Sequence variation in a nanobody against the AlpA family phage regulatory protein of Halieaceae: supplementary note

The target is the AlpA family phage regulatory protein from Halieaceae, and the binder is a single-domain antibody (VHH); residues are numbered sequentially along each chain shown.

Target sequence: MKNIQNSHASPGKSSELPAFISIKQLQAMLGGKSRSTINRWRNDGHLPPPIQIGANTVVWPLEEILQWRDSLIHGGA

Starting binder sequence, the first parent sequence: EVQLVESGGGLVQAGESLRLSCAASGSNLRITAMGWYRQPPGKQREGVAAITSFSSTVYAESVKGRFAISKANAKNTVYLQMNSLRPEDTAVYYCKVWEGLSSYWGQGTQVTVSS

This is the structural model for those sequences.
Amino acid sequence: MKNIQNSHASPGKSSELPAFISIKQLQAMLGGKSRSTINRWRNDGHLPPPIQIGANTVVWPLEEILQWRDSLIHGGA
Amino acid sequence: EVQLVESGGGLVQAGESLRLSCAASGSNLRITAMGWYRQPPGKQREGVAAITSFSSTVYAESVKGRFAISKANAKNTVYLQMNSLRPEDTAVYYCKVWEGLSSYWGQGTQVTVSS
Repeated sequence: MKNIQNSHASPGKSSELPAFISIKQLQAMLGGKSRSTINRWRNDGHLPPPIQIGANTVVWPLEEILQWRDSLIHGGA
Repeated sequence: EVQLVESGGGLVQAGESLRLSCAASGSNLRITAMGWYRQPPGKQREGVAAITSFSSTVYAESVKGRFAISKANAKNTVYLQMNSLRPEDTAVYYCKVWEGLSSYWGQGTQVTVSS
């Protein structure tokens, strides 16, 4: 009955990321880039701008980050 | 270039409701998110709510359950329904639009909630 061994039931996979991600999640998606690198990209306009929520929390829409990262992999078209 | 027109602010009593709207205009808009920020008197500007082009929403804890963000894609317009208003919701409210790798601010609209 449950003999299929190649299911997507692996716990802790990054595919379970929320619709809005934190800077820690963004760093992980980018291979562990430092906060200073992320902040430089924000300031230079190379990264999709974050959304501030409340006074001190910044998040990024996951789908926008995925599309942006894909453009870098393909040479930005 | 994106131009934003905000409306809907005003003076209300605590417990009442207001609806803010913000219409974005410009050629070939590729809006990825729209949202609302506020700056209370003497305080820093803070994020209130945002909605993405995929209709995902996020809210500040202080407004969850009272405020609802929505959009009308055909009009490039974002709305903020503000229910059960409190004096601490008094602030200048700003629309913000994310387009491409840029973002744009509205001029702000005053919301004043008296007890």

All structures and all changes in binding described here are computed predictions; none has been measured.

Trial 1 combines two substitutions, S56N in CDR2 and L101M in CDR3. Together they are predicted to stabilize the complex, and the double variant becomes the parent sequence. Binder Ser56 rests against target Phe20, whereas Asn56 reaches both Ala19 and Phe20 in the same loop. Binder Leu101 touches only target Pro48; Met101 also meets Leu47 and Trp68. The longer side chains plausibly help by covering more of the target's surface, but the trial does not separate their contributions.

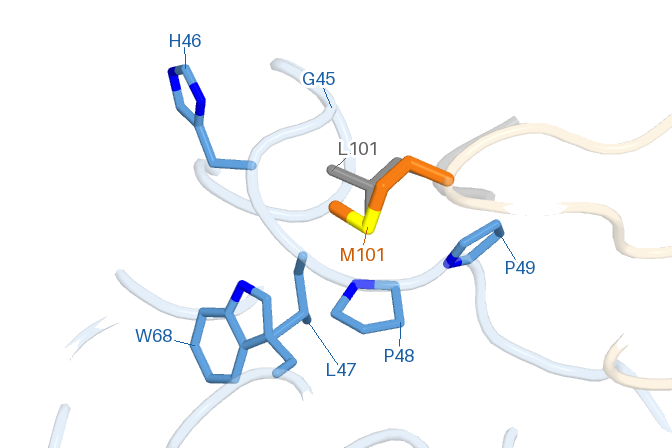
Close-up of L101M in trial 1, with the old side chain gray, the new one orange and target residues Gly45, His46, Leu47, Pro48, Pro49 and Trp68 blue. Each close-up shows one of several predicted models, with close polar atoms joined by dashes; the text follows the consensus of the predictions, so the two can differ.

Trial 2 makes a single substitution in CDR2, S53R. It is predicted to stabilize the complex, and Arg53 is carried forward in the parent sequence. The binder's Ser53 has no lasting contact with the target. Arg53 forms a salt bridge with target Glu64 and a hydrogen bond with Gln67, both on a helix. The likely reason is charge: a long, positive side chain suits an acidic stretch of the target.

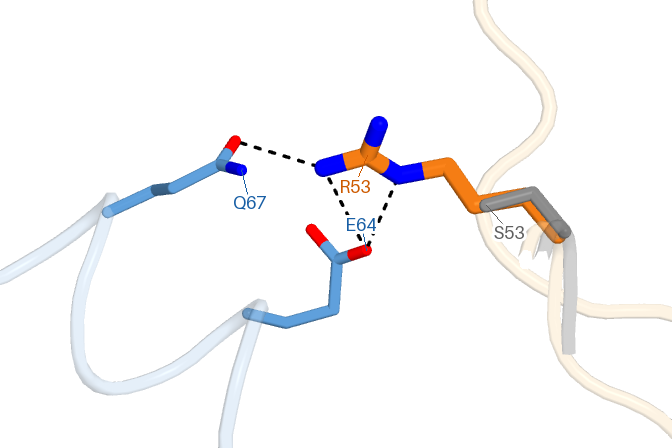
Close-up of S53R in trial 2, with target residues Glu64 and Gln67.

Trial 3 introduces A50E and V58T, both in CDR2. The pair is predicted to destabilize the complex by a wide margin, so the parent sequence is unchanged. In the parent, binder Ala50 lies against target Ile51, and Val58 covers Phe20 and Ile53. The variant gives no dependable placement on the target, so its new contacts cannot be read. A charged glutamate facing a hydrophobic isoleucine is a plausible cause, though the more polar Thr58 may contribute too.

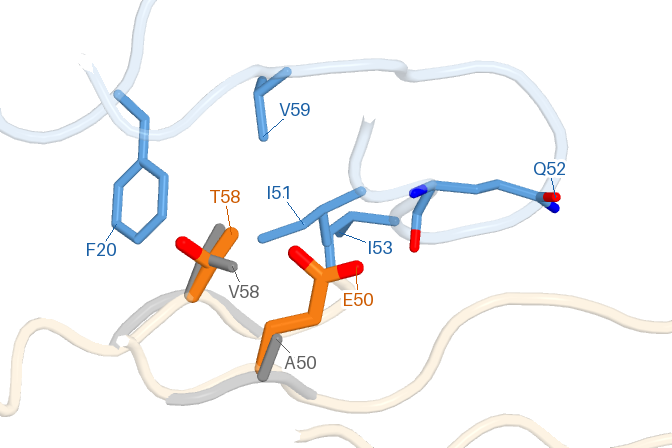
Close-up of V58T and A50E in trial 3, the variant laid onto the earlier design's pose, with target residues Phe20, Ile51, Gln52, Ile53 and Val59.

Trial 4 tests S103L, near the end of CDR3. The complex is predicted to be neither stabilized nor destabilized to any meaningful degree, and the parent sequence stands. Binder Ser103 has no steady partner on the target, while Leu103 gains a contact with Pro49. That extra hydrophobic contact evidently brings little predicted benefit here, and the contacts do not show why.

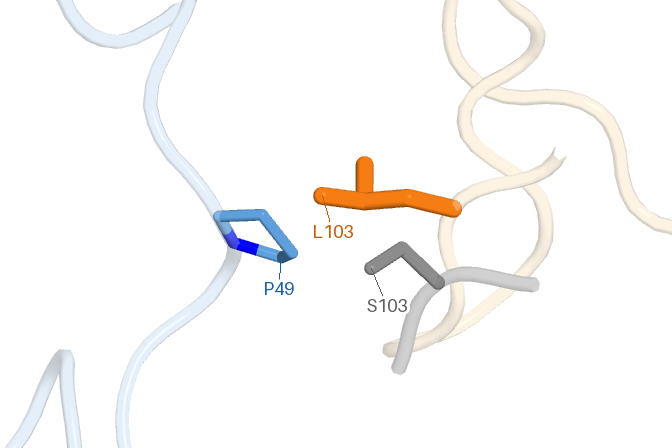
Close-up of S103L in trial 4, with target residue Pro49.

Trial 5 pairs T52V in CDR2 with S103Y in CDR3. A large destabilization of the complex is predicted, and the parent sequence is kept. Binder Thr52 sits against target Phe20 and Pro61 in the parent; Ser103 has no steady contact. With both substitutions the binder's position can no longer be predicted reliably. Valine is close to threonine in size but lacks its hydroxyl, and tyrosine is far bulkier than serine. Either change could be responsible, and the contacts do not decide between them.

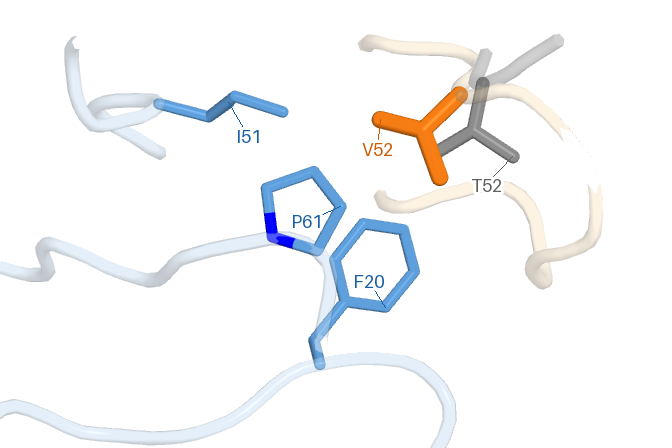
Close-up of T52V in trial 5, the variant laid onto the earlier design's pose, with target residues Phe20, Ile51 and Pro61.

Trial 6 replaces the CDR3 tryptophan through W98I. This is predicted to destabilize the complex, and Trp98 remains in the parent sequence. The Trp98 side chain lies against target Pro49 and Ile51 and hydrogen-bonds to the backbone of Pro50. Ile98 still meets Pro49 and Ile51, and adds Pro61 and Glu64, but cannot form the hydrogen bond. Elsewhere, binder Thr32 gains a hydrogen bond to Glu64, Ala33 reaches Pro61 and Tyr37 reaches Ile51. Against these gains, Thr52 leaves Pro61, and Arg53 loses both its salt bridge to Glu64 and its hydrogen bond to Gln67. The lost polar contacts probably outweigh the new ones.

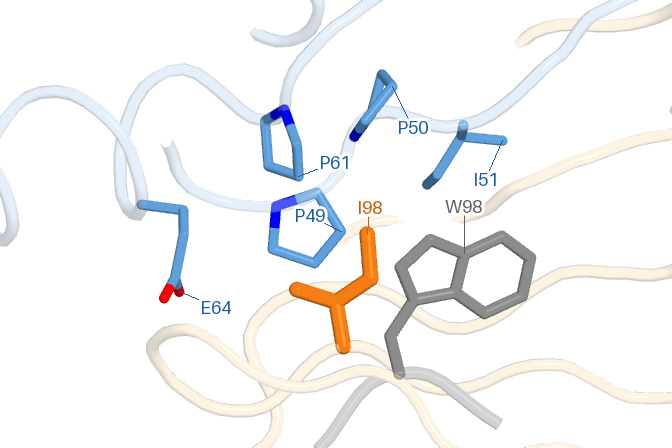
Close-up of W98I in trial 6, with target residues Pro49, Pro50, Ile51, Pro61 and Glu64.

Trial 7 joins N56T and Y59F, both in CDR2. The variant is predicted to destabilize the complex, leaving the parent sequence as it was. Yet the listed contacts hardly differ: Thr56, like Asn56, touches target Ala19 and Phe20, and Phe59 grazes Ile53 just as Tyr59 does. Each substitution alters polarity, but the contacts do not explain the result or say which change matters.

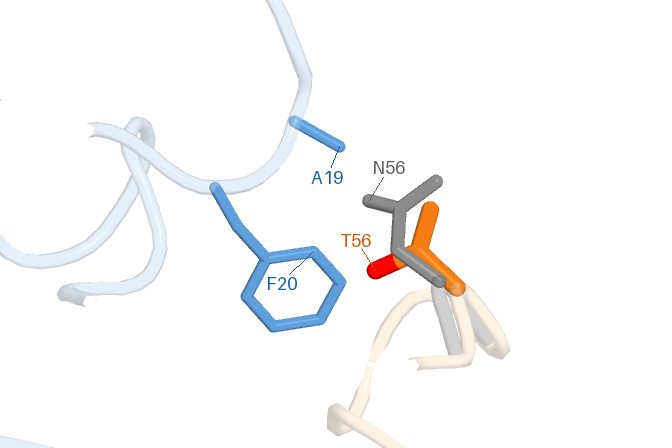
Close-up of N56T in trial 7, with target residues Ala19 and Phe20.

Trial 8 makes two CDR2 substitutions, F54S and V58I. The complex is predicted to be stabilized, and both changes enter the parent sequence. Binder Phe54 lies against target Glu63, an aromatic ring beside a charged group. Ser54 instead hydrogen-bonds to Glu63 through both its backbone and its side chain. Thr52 also gains a hydrogen bond to Glu63, as does the backbone of Arg53. Ile58 keeps Val58's contacts with Phe20 and Ile53. The better match of polar groups to an acidic residue is a likely source of the gain, although the larger Ile58 may share in it.

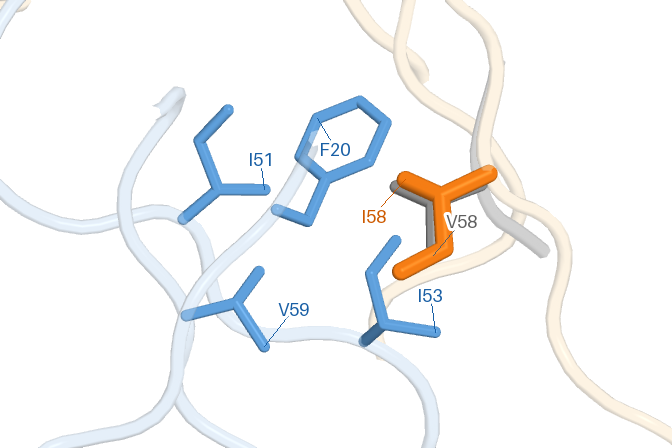
Close-up of V58I in trial 8, with target residues Phe20, Ile51, Ile53 and Val59.

Trial 9 reverses the charge at one CDR2 position with R53D. It is predicted to destabilize the complex severely, and the parent sequence retains Arg53. There, Arg53 holds a salt bridge to target Glu64, a hydrogen bond to Gln67 and a backbone hydrogen bond to Glu63. Asp53 has none of these; the binder adopts a different pose, in which this residue makes only slight contact with Lys13. Repulsion between the new acid and the target's Glu63 and Glu64 is the probable cause.

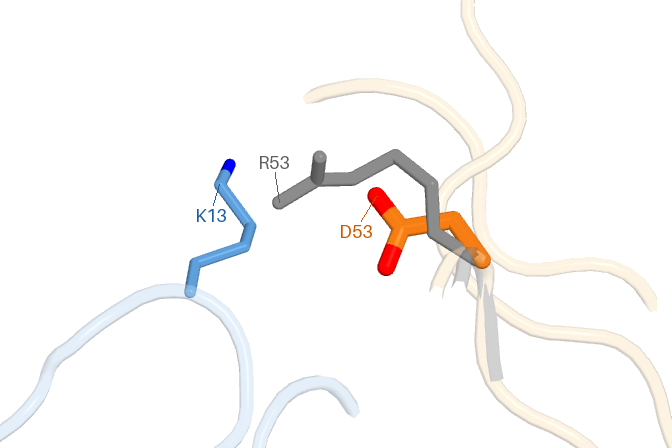
Close-up of R53D in trial 9, the old binder laid onto the new pose, with target residue Lys13.

Trial 10 places an aromatic residue in CDR2 through N56F. A strong destabilization of the complex is predicted, so Asn56 stays in the parent sequence. Asn56 touches target Ala19 and Phe20, and a phenylalanine might seem a natural neighbor for Phe20. The prediction, however, finds no reliable placement for the variant. The side chain is perhaps too bulky for this site.

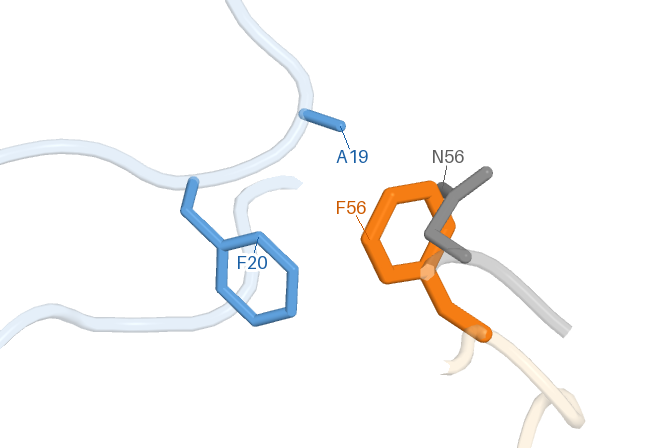
Close-up of N56F in trial 10, with target residues Ala19 and Phe20.

Trial 11 changes two CDR2 positions with S54Y and I58L. Together they are predicted to destabilize the complex, and the parent sequence is retained. Tyr54 lies against target Glu63 but makes neither of Ser54's hydrogen bonds to it. The hydrogen bonds from Thr52 and from the backbone of Arg53 to Glu63 also disappear, as does the contact between framework Glu46 and target Gly54. Leu58 still covers Phe20 and Ile53. Loss of polar contacts around Glu63 is the likelier explanation, but the effect of Leu58 is not isolated.

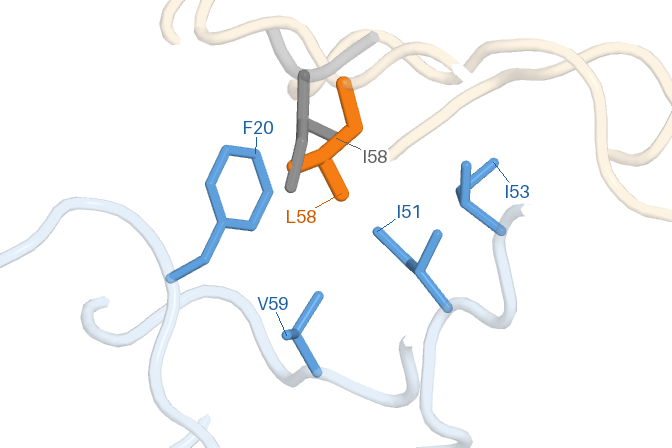
Close-up of I58L in trial 11, with target residues Phe20, Ile51, Ile53 and Val59.

Trial 12 is a small CDR3 substitution, S102T. The stability of the complex is predicted to be essentially unaltered, and the parent sequence is not replaced. Both Ser102 and Thr102 make only marginal contact with target Pro49. The added methyl group finds no new partner, which fits the flat outcome.

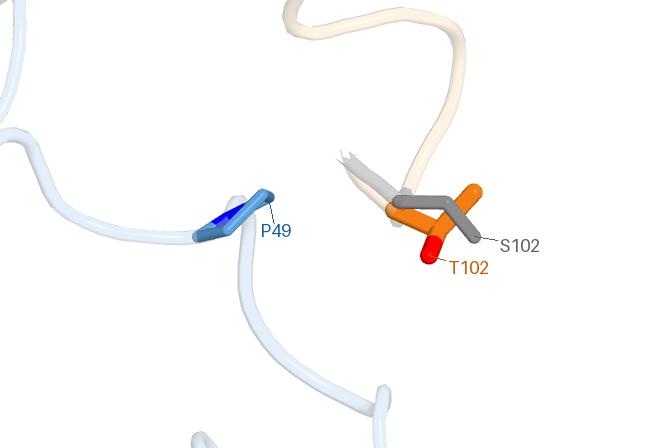
Close-up of S102T in trial 12, with target residue Pro49.

Trial 13 enlarges two CDR2 side chains with A50M and T57M. The pair is predicted to destabilize the complex greatly, and the parent sequence persists. Ala50 lies against target Ile51, while Thr57 only skims Phe20. No trustworthy pose emerges for the variant. Methionine is hydrophobic, so polarity is not an obvious objection at position 50; its greater size may be, though Met57 could equally be at fault.

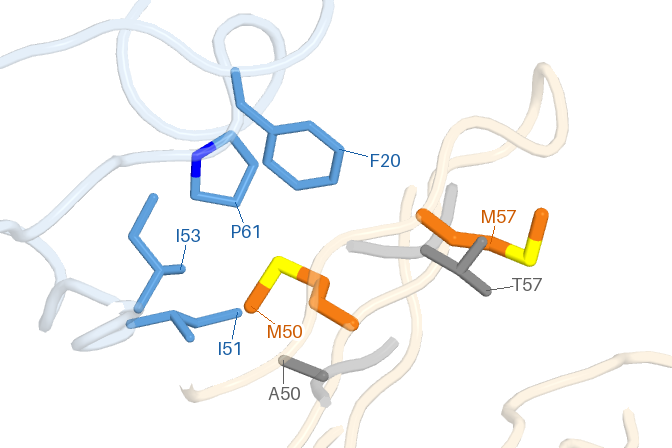
Close-up of A50M and T57M in trial 13, with target residues Phe20, Ile51, Ile53 and Pro61.

Trial 14 combines Y59L in CDR2 with W98M in CDR3. The complex is predicted to be strongly destabilized, and neither change is adopted into the parent sequence. Met98 touches target Glu64 but gives up Trp98's contacts with Pro49 and Ile51 and its hydrogen bond to the backbone of Pro50. Binder Met101 also loses His46. Leu59 makes slight contact with Ile51 and Ile53, where Tyr59 grazes Ile53 alone. Loss of the large aromatic side chain at position 98 probably weighs most, but Y59L is not tested separately.

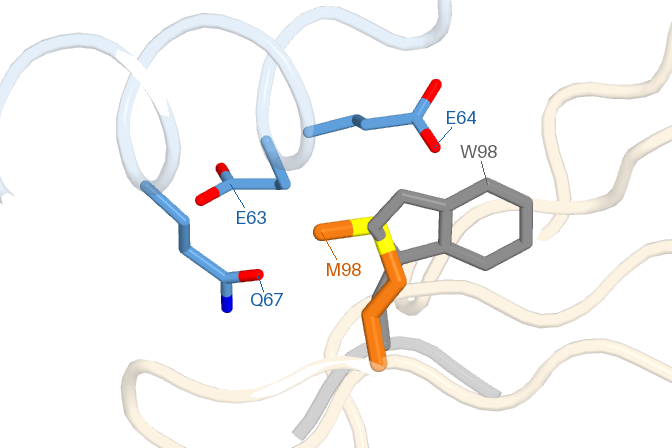
Close-up of W98M in trial 14, the old binder laid onto the new pose, with target residues Glu63, Glu64 and Gln67.

Trial 15 brings together T32H in CDR1 and S102N in CDR3. They are predicted to destabilize the complex, and the parent sequence remains in place. His32 rests on target Glu64 as Thr32 does, and Asn102 touches Pro49 as lightly as Ser102. The differences lie elsewhere: framework Glu46 loses Gly54, and the backbone of Arg53 loses its hydrogen bond to Glu63. Why these contacts vanish is not evident, nor is the share of each substitution.

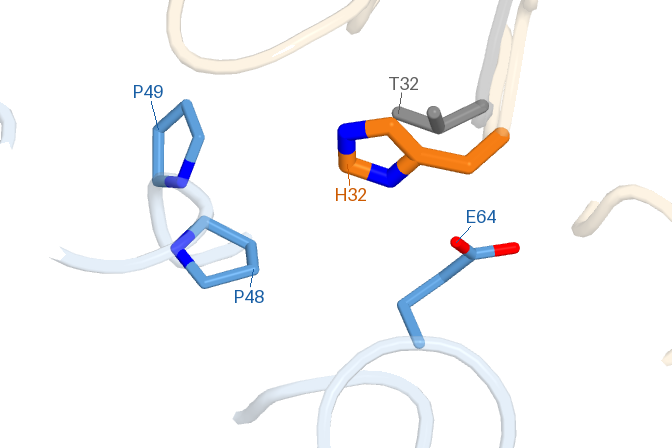
Close-up of T32H in trial 15, with target residues Pro48, Pro49 and Glu64.

Trial 16 pairs R53A with T57Y, both in CDR2. This variant is predicted to destabilize the complex, and the parent sequence is maintained. Ala53 has no steady contact with the target, so all of Arg53's bonds to Glu63, Glu64 and Gln67 are gone. Tyr57 gains only a light touch on Ile4 beside Phe20. The pose shifts, and Thr52 and the backbone of Ser54 each lose a hydrogen bond to Glu63. Removing the positive charge is a reasonable explanation, with T57Y as a possible contributor.

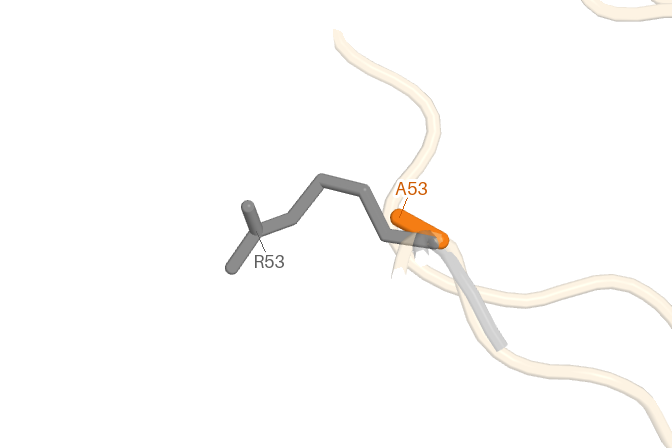
Close-up of R53A in trial 16, the old binder laid onto the new pose, with no target residue close enough to be drawn.

Trial 17 alters CDR2 and CDR3 at once, with R53H and W98Y. A large destabilization of the complex is predicted, and the parent sequence stays the same. His53 has no steady target contact, and Tyr98 only brushes Glu64 and Gln67, away from the prolines and Ile51 that Trp98 covers. The pose shifts; Ile58 gains target Val59, but Glu46 loses Gly54 and the backbone of Ser54 loses Glu63. Both substituted residues give up their main contacts, so the damage cannot be assigned to one alone.

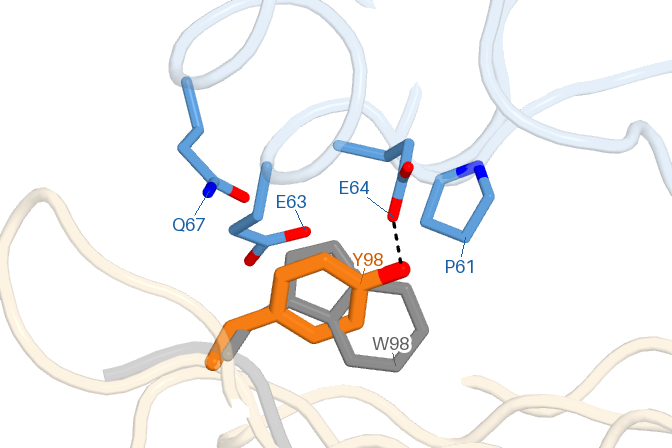
Close-up of W98Y in trial 17, the old binder laid onto the new pose, with target residues Pro61, Glu63, Glu64 and Gln67.

The best design overall is the parent sequence established in trial 8. It differs from the starting binder by S53R, F54S, S56N, V58I and L101M, and its complex is predicted to be far more stable than the starting one, with a confidently modelled interface.

Final binder sequence: EVQLVESGGGLVQAGESLRLSCAASGSNLRITAMGWYRQPPGKQREGVAAITRSSNTIYAESVKGRFAISKANAKNTVYLQMNSLRPEDTAVYYCKVWEGMSSYWGQGTQVTVSS

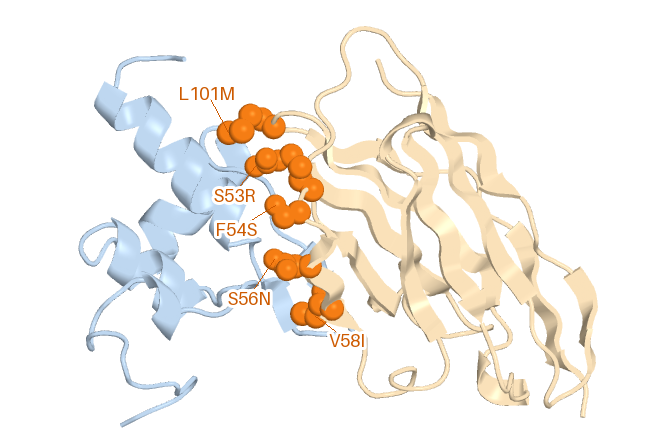
The whole final complex, with the target pale blue, the binder pale orange and the side chains that differ from the start shown as orange spheres.

The predictions favor a binder that meets two kinds of surface on this target. The first is the acidic and polar helix carrying Glu63, Glu64 and Gln67. It calls for a long, positive side chain at binder position 53: S53R alone is favorable, R53D alone is strongly unfavorable, and alanine and histidine also fare poorly, though alongside other changes. Next to it, a small hydrogen-bonding residue such as Ser54 appears to suit Glu63 better than phenylalanine or tyrosine, with the caveat that position 58 changes in both comparisons.

The second surface is largely hydrophobic, formed by Phe20, Pro48, Pro49, Ile51 and Ile53. Trp98 is its clearest requirement: isoleucine alone is worse, and methionine and tyrosine do badly in combinations. Position 58 appears to favor a branched hydrophobic residue, isoleucine or valine, and position 101 a flexible hydrophobic one such as methionine, although neither preference is isolated. Position 56 favors a mid-sized polar residue, asparagine; phenylalanine alone is strongly disfavored, and threonine does worse in a pair.

Small Ala50 and Thr52 are best left alone, since every variant changing them loses a reliable pose, always with a second substitution present. Positions 102 and 103 offer little: S102T and S103L each have almost no predicted effect. Above all, the predictions advise against placing negative charge opposite the glutamates, or bulk where CDR2 lies close to the target.